The target is a bifunctional isochorismate lyase/aryl carrier protein from Actinomycetes, possibly just one domain of it.

Target sequence: MSDDSTLTRDGVRAEIAELLYEDPAELTDDEDLVDFGLDSVRIMSLVERWRKRGVKITFAELAERSTLAEWWEVLEAR

Starting nanobody, numbered sequentially: QVQLQESGGGLVQAGGSLRLSCAASGSISSIGVRGWYRQAPGKQREFVAISFLGEKVYAGSVKGRFTISRDNAKNTVYLQMNSLEPEDTAVYYCNVESGSAEYWGQGTQVTVSA

Predicted complex (target, then binder):
């Protein structure tokens, strides 16, 4: 297990906010990510980035979920 | 169990076109994610295209030149590759995602000569 591949909830929040040019403090755990500006292109970018770091996650798992809290549920189990 | 088989690869001159096919066998949801990835010698596998719920997402390097499509009745996904460049030379892999399950084909070689 490599610490370089480990995600945290706050880390995921920061990466999403960065892609959207938003302040991480503006992205709450229960905010609808599509309403916040996230789209399929950016979701796939995150999937690619995290897979290259060794995270076992699929586009479908993230795209089927609407909030950071829901994303974290699947990401932390990995 | 799902088995994926790519076909349609081959040798083509720069500027040419190829159409890749990926036939799925076994039980898969018609709603799942279909994708194409590629790996050039000595490089990491990279994303090319996905199709999900009527949306299509492409890597920047292929946008405008490649088109993903699917035929759910034939349980087949396609990649139409136009305006091919030598840099597109790679083994192309079909991918299917259904929830947390992920399936990969064996790959088909595409070689684009200058």
């Amino acid at each position: 297990m490599s610490d370089d591949s480990t995600l945290t909830r706050d880390g995921v929040r920061a990466e999403i906010a960065e892609l959207l040019y938003e302040d991480p403090a503006e992205l709450t755990d229960d905010e609808d990510l599509v309403d916040f500006g996230l789209d399929s292109v950016r979701i796939m970018s995150l999937v690619e980035r995290w897979r290259k770091r060794g995270v076992k996650i699929t586009f479908a798992e993230l795209a089927e979920r609407s909030t950071l809290a829901e994303w974290w549920e699947v990401l932390e189990a990995r | 169990q799902v088995q994926l088989q790519e076909s349609g690869g081959g040798l083509v001159q720069a500027g040419g076109s190829l159409r890749l096919s990926c036939a799925a066998s076994g039980s898969i949801s018609s709603i799942g994610v279909r994708g194409w990835y590629r790996q050039a010698p000595g490089k990491q596998r990279e994303f090319v295209a996905i199709s999900f719920l009527g949306e299509k997402v492409y890597a920047g390097s292929v946008k405008g030149r490649f088109t993903i499509s699917r035929d759910n009745a034939k349980n087949t996904v396609y990649l139409q590759m136009n305006s091919l460049e030598p840099e597109d030379t790679a083994v192309y892999y079909c991918n299917v995602e259904s929830g947390s399950a992920e399936y990969w084909g064996q790959g088909t070689q595409v070689t684009v000569s200058a």

All structures and binding changes here are computed predictions, not measurements.

## Design 1

The V33D, I50R, G99Y variant will presumably bind more weakly than the starting nanobody. The model cannot place it reliably. Originally, binder V33 and I50 cover target F59, A60 and M44, while the backbone of binder G99 hydrogen-bonds to target T58. Charges probably suit this nonpolar patch poorly, and tyrosine may crowd the backbone contact.

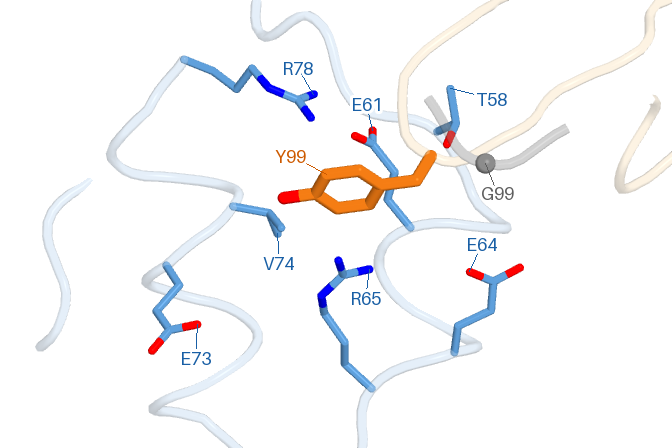
G99Y is overlaid on the earlier pose near target T58 and E61, with the old side chain gray, the new orange and the target blue. Here and below, any dashes link polar atoms that lie close in one sampled model; only those that persist from model to model count as bonds in the text.

## Design 2

Swapping in F52Y, L53K and S100P gives tighter predicted binding, making this the best design so far. Binder Y52, in CDR2, rests against target F59 and A63 as phenylalanine did. Binder P100 retains serine's contact with target E61, and neither residue at 53 engages the target consistently. These unchanged contacts leave the gain unexplained.

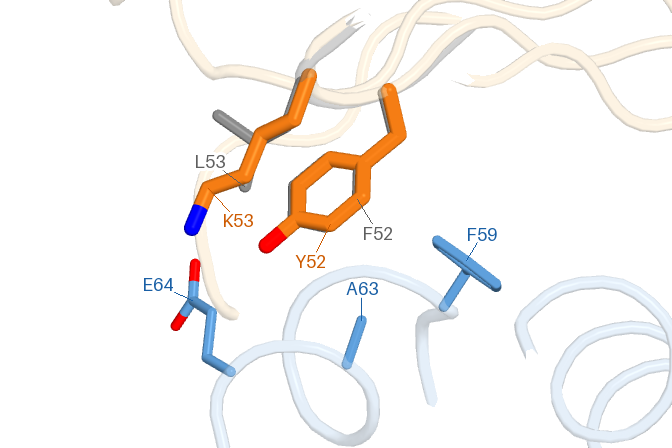
F52Y and L53K are shown with target F59, A63 and E64.

## Design 3

The Y52L, E97Y, G99N variant is predicted to lose much affinity relative to design 2. No dependable pose emerges. Binder E97, in CDR3, had formed a salt bridge with target R51 and hydrogen bonds to the backbone of target F59 and A60. A neutral tyrosine is unlikely to replace that network, though the other swaps may also contribute.

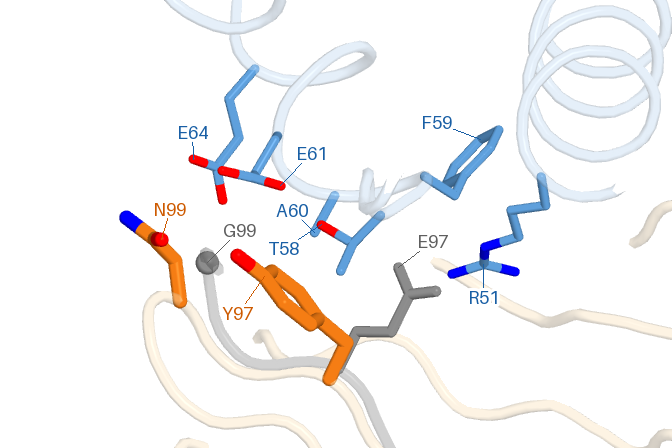
E97Y and G99N are overlaid on the earlier pose near target R51, T58, F59 and A60.

## Design 4

Predicted binding strength for I50R, Y52E and G99A is far lower than for design 2. Its placement is uncertain. Binder I50 and Y52 had covered target M44, F59 and A63, and burying charges against these nonpolar helical residues would probably cost favorable interactions with water.

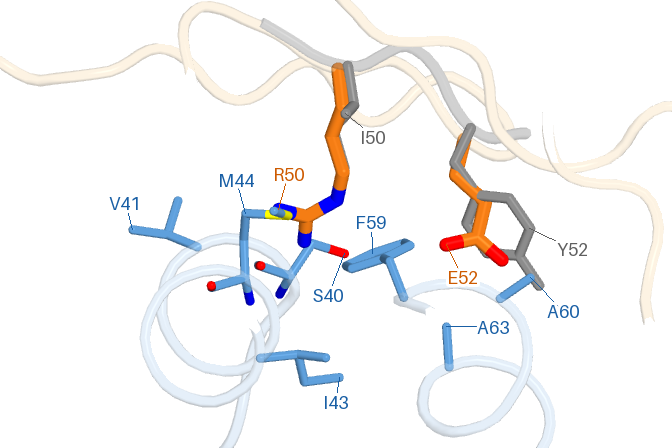
I50R and Y52E are overlaid on the earlier pose near target M44, F59 and A63.

## Design 5

V33T, Y52V and E97I together make a much worse binder in the prediction. The model settles on no trustworthy arrangement. The binder gives up both the ring beside target F59 and the carboxylate paired with target R51, and either loss could matter.

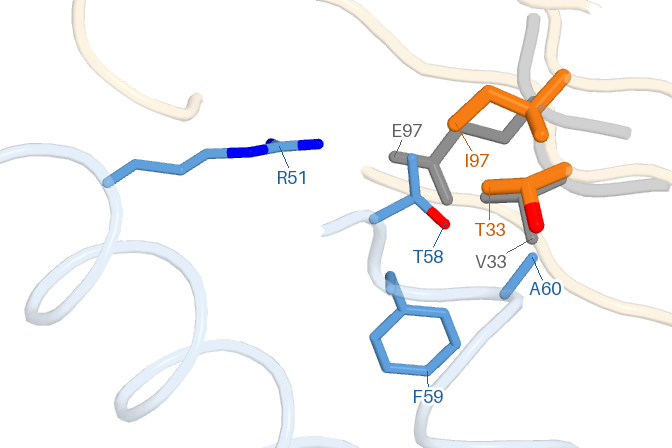
E97I and V33T are overlaid on the earlier pose near target R51, F59 and A60.

## Design 6

With V33A, E55I and A101D, the binder is expected to bind more tightly, replacing design 2 as the best design so far. Binder I55 trades glutamate's hydrogen bond to target S40 for nonpolar contact with target F59. Binder D101 makes a salt bridge with target K56, which alanine could not.

The smaller A33 in CDR1 no longer reaches target F59 and A60. Meanwhile, binder Y52 gains contact with target A60 and E64, and binder K53 pairs with that glutamate. The additions apparently outweigh the losses, which include the hold of binder G99 and E102 on target T58, but no single swap can be credited.

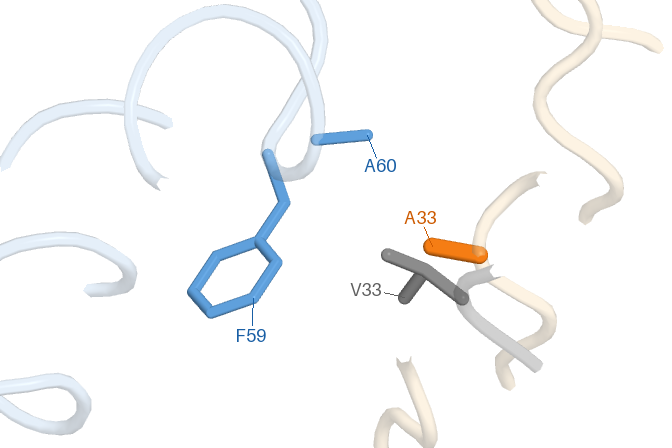
V33A is shown with target F59 and A60.

## Design 7

The V57F, E97T, P100T variant will presumably bind far more weakly than design 6. Its pose is unresolved. Binder V57 had nestled against target S40, V41 and M44, where a ring may be too bulky. Threonine at 97 also lacks the charge to pair with target R51.

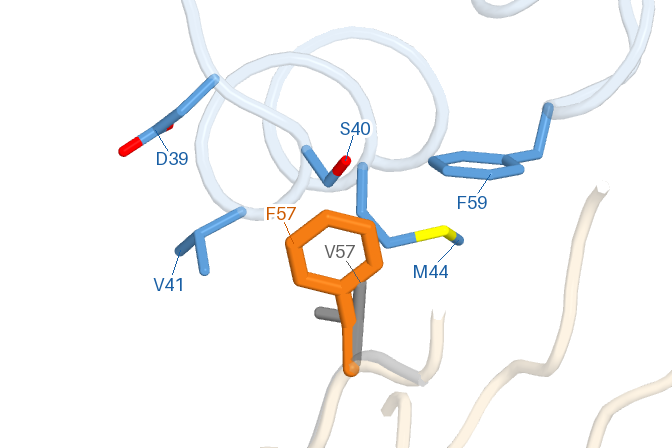
V57F is overlaid on the earlier pose near target S40, V41 and M44.

## Design 8

Swapping in Y52T, V57D and E97G makes predicted binding much looser than for design 6. The model finds no convincing fit. The binder sheds the tyrosine that hydrogen-bonds to target E64, puts a charge where valine met target V41 and M44, and loses the E97 side chain. Any of these could be responsible.

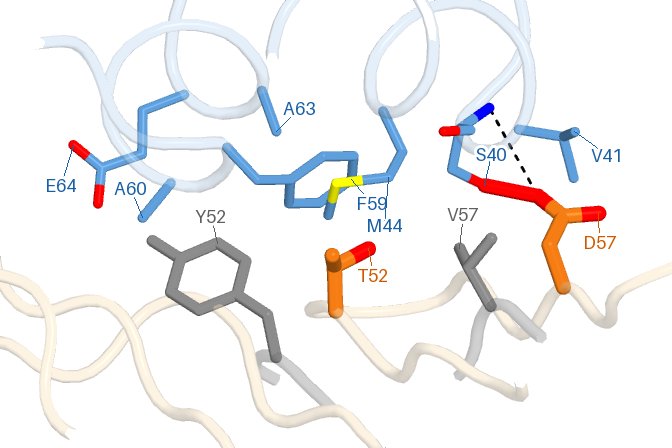
V57D and Y52T are shown with target V41, M44, F59 and E64.

## Design 9

The G99N, P100D, E102D variant loses predicted affinity relative to design 6. Binder D100 sits close to target E61, where like charges probably repel. Shortening binder E102 to aspartate reduces its salt bridge with target R51 to a glancing contact, suggesting that reach matters alongside charge. Binder N99 drops glycine's faint contacts.

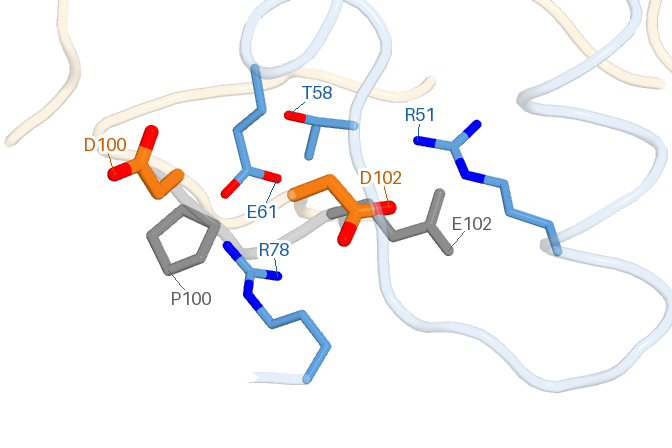
P100D and E102D are shown with target R51, T58 and E61.

## Design 10

Predicted binding strength for V57I, E97D and E102Q falls far below that of design 6. Although the swaps look conservative, no reliable pose remains. Both binder glutamates that paired with target R51 are altered, one shortened and the other neutralized, which plausibly undoes that anchor.

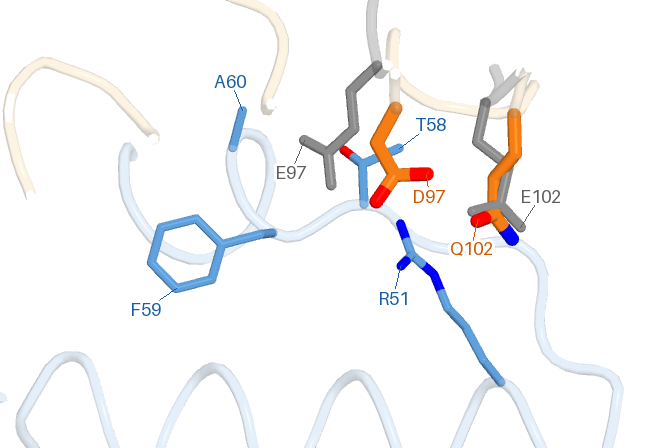
E97D and E102Q are overlaid on the earlier pose near target R51, T58 and F59.

## Design 11

Y52L, I55V and G99A yield a worse predicted binder than design 6. Binder L52 still meets target F59 and A60 but loses A63 and the hydrogen bond to E64. The shorter binder V55 only grazes target S40 and F59. New contact between binder A99 and target E61 apparently does not offset this thinner coverage.

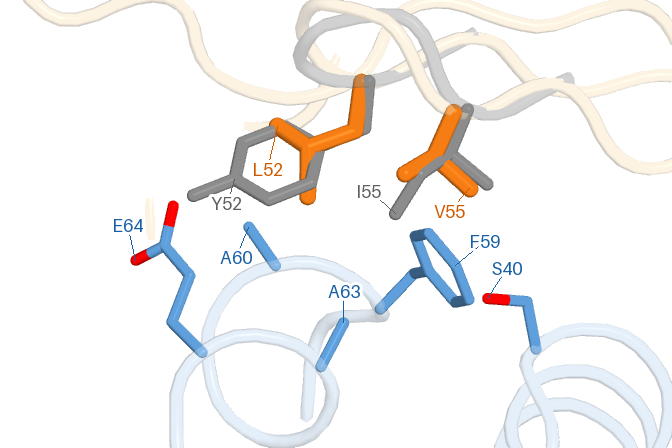
Y52L and I55V are shown with target F59, A60, A63 and E64.

## Design 12

With I28V, R34M and S98I, the binder is expected to bind more tightly than design 6, and becomes the best design so far. None of these positions holds a lasting contact with the target before or after. An effect on the shape of CDR1 or CDR3 is possible, but the contacts offer no explanation.

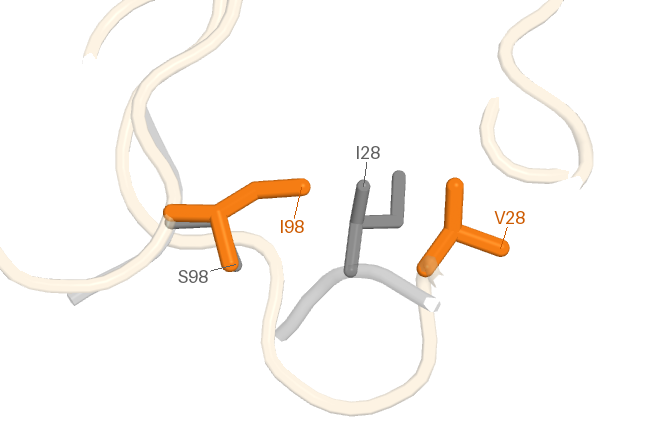
I28V and S98I are shown with no target residue close enough to draw.

## Design 13

The I55R, G99T, D101K variant will presumably bind much more weakly than design 12. Binder R55 hydrogen-bonds to target S40 but gives up F59, reversing the trade in design 6. Binder K101 cannot form aspartate's salt bridge with the positive target K56. These losses probably outweigh the contact of binder T99 with target E61.

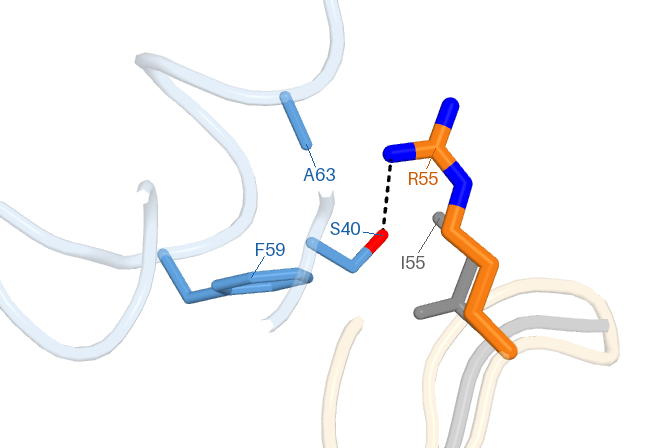
I55R is shown with target S40, F59 and A63.

## Design 14

Swapping in Y52H, K53L and G99F gives far looser predicted binding than design 12. The model cannot position this variant with confidence. The swaps remove both binder side chains that bonded to target E64, the tyrosine and the lysine, and add a ring where glycine lay near target T58 and E61.

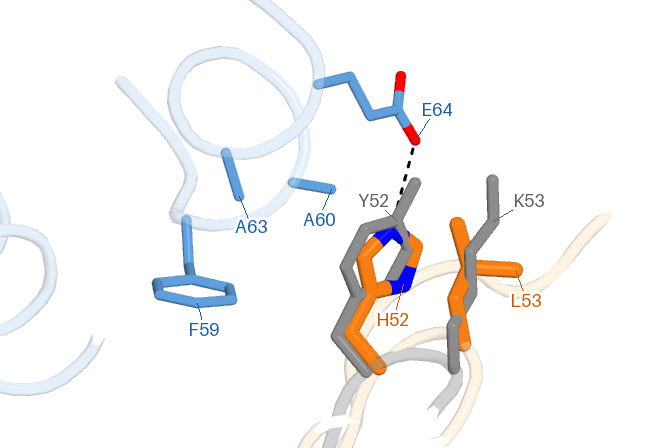
Y52H and K53L are overlaid on the earlier pose near target F59, A63 and E64.

## Design 15

The I50V, P100D, D101S variant is predicted to lose much of design 12's affinity. Binder V50 keeps target M44 but no longer reaches F59, which binder A33 now touches. Binder S101 forfeits the salt bridge to target K56, and binder D100 makes only marginal contacts. The lost packing and charge pair are plausible causes.

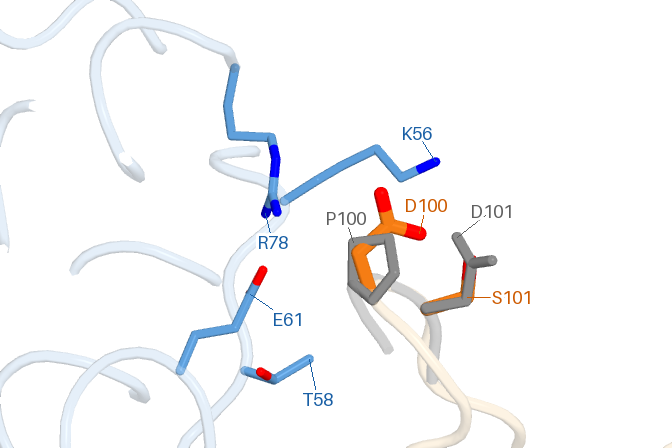
P100D and D101S are shown with target K56, T58, E61 and R78.

## Design 16

Predicted binding strength for I55W, P100G and D101K is far lower than for design 12. Binder W55 spreads over target S40, F59 and A63, but binder K101 leaves target K56 unpaired and binder G100 hardly reaches the target. The unchanged binder E97 gains a hydrogen bond to target T58 while losing its links to R51 and F59. Broader contact at one position apparently cannot compensate for disrupted anchors elsewhere.

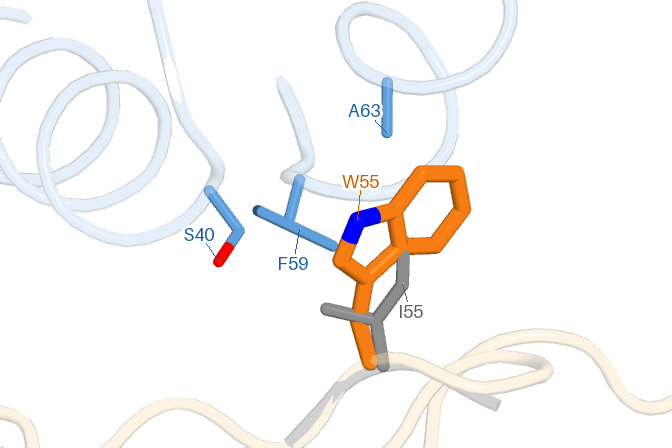
I55W is shown with target S40, F59 and A63.

## What the target wants

Design 12 is the best overall, with a confidently modelled interface and much stronger predicted binding than the start. It carries I28V, V33A, R34M, F52Y, L53K, E55I, S98I, S100P and A101D.

Final sequence: QVQLQESGGGLVQAGGSLRLSCAASGSVSSIGAMGWYRQAPGKQREFVAISYKGIKVYAGSVKGRFTISRDNAKNTVYLQMNSLEPEDTAVYYCNVEIGPDEYWGQGTQVTVSA

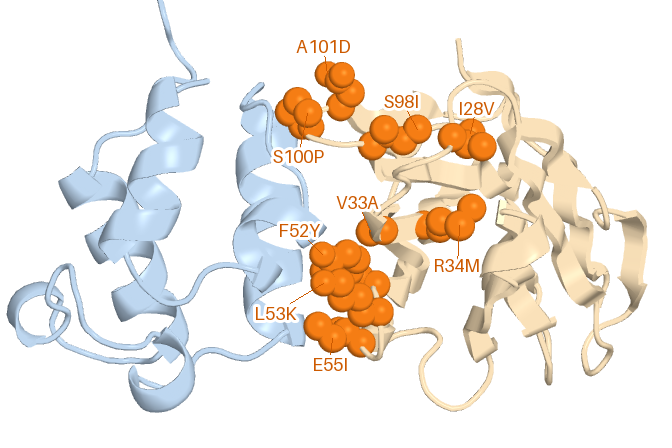
The final complex shows the target in pale blue, the binder in pale orange and the changed side chains as orange spheres.

The predictions favor nonpolar coverage of target M44 and F59. Binder I50, I55 and V57 supply aliphatic side chains here, while framework F47 lies against target M44 and E48. Tyrosine suits binder position 52, where its ring covers target F59, A60 and A63 and it hydrogen-bonds to E64.

Around this patch, they favor complementary charges with enough reach. Binder E97 and E102 pair with target R51, supported by a hydrogen bond from framework Y37, and E97 also grips the target backbone at F59 and A60. Binder D101 pairs with target K56, and binder K53 with target E64.

Replacing binder E97 is the clearest thing to avoid, since every variant that does so lacks a reliable pose. The predictions also disfavor charges in the nonpolar patch, shorter side chains at binder positions 50, 52, 55 and 102, anything larger than glycine at 99, aspartate at 100 and loss of the acid at 101. Because every swap comes with others, these preferences are inferred from combinations.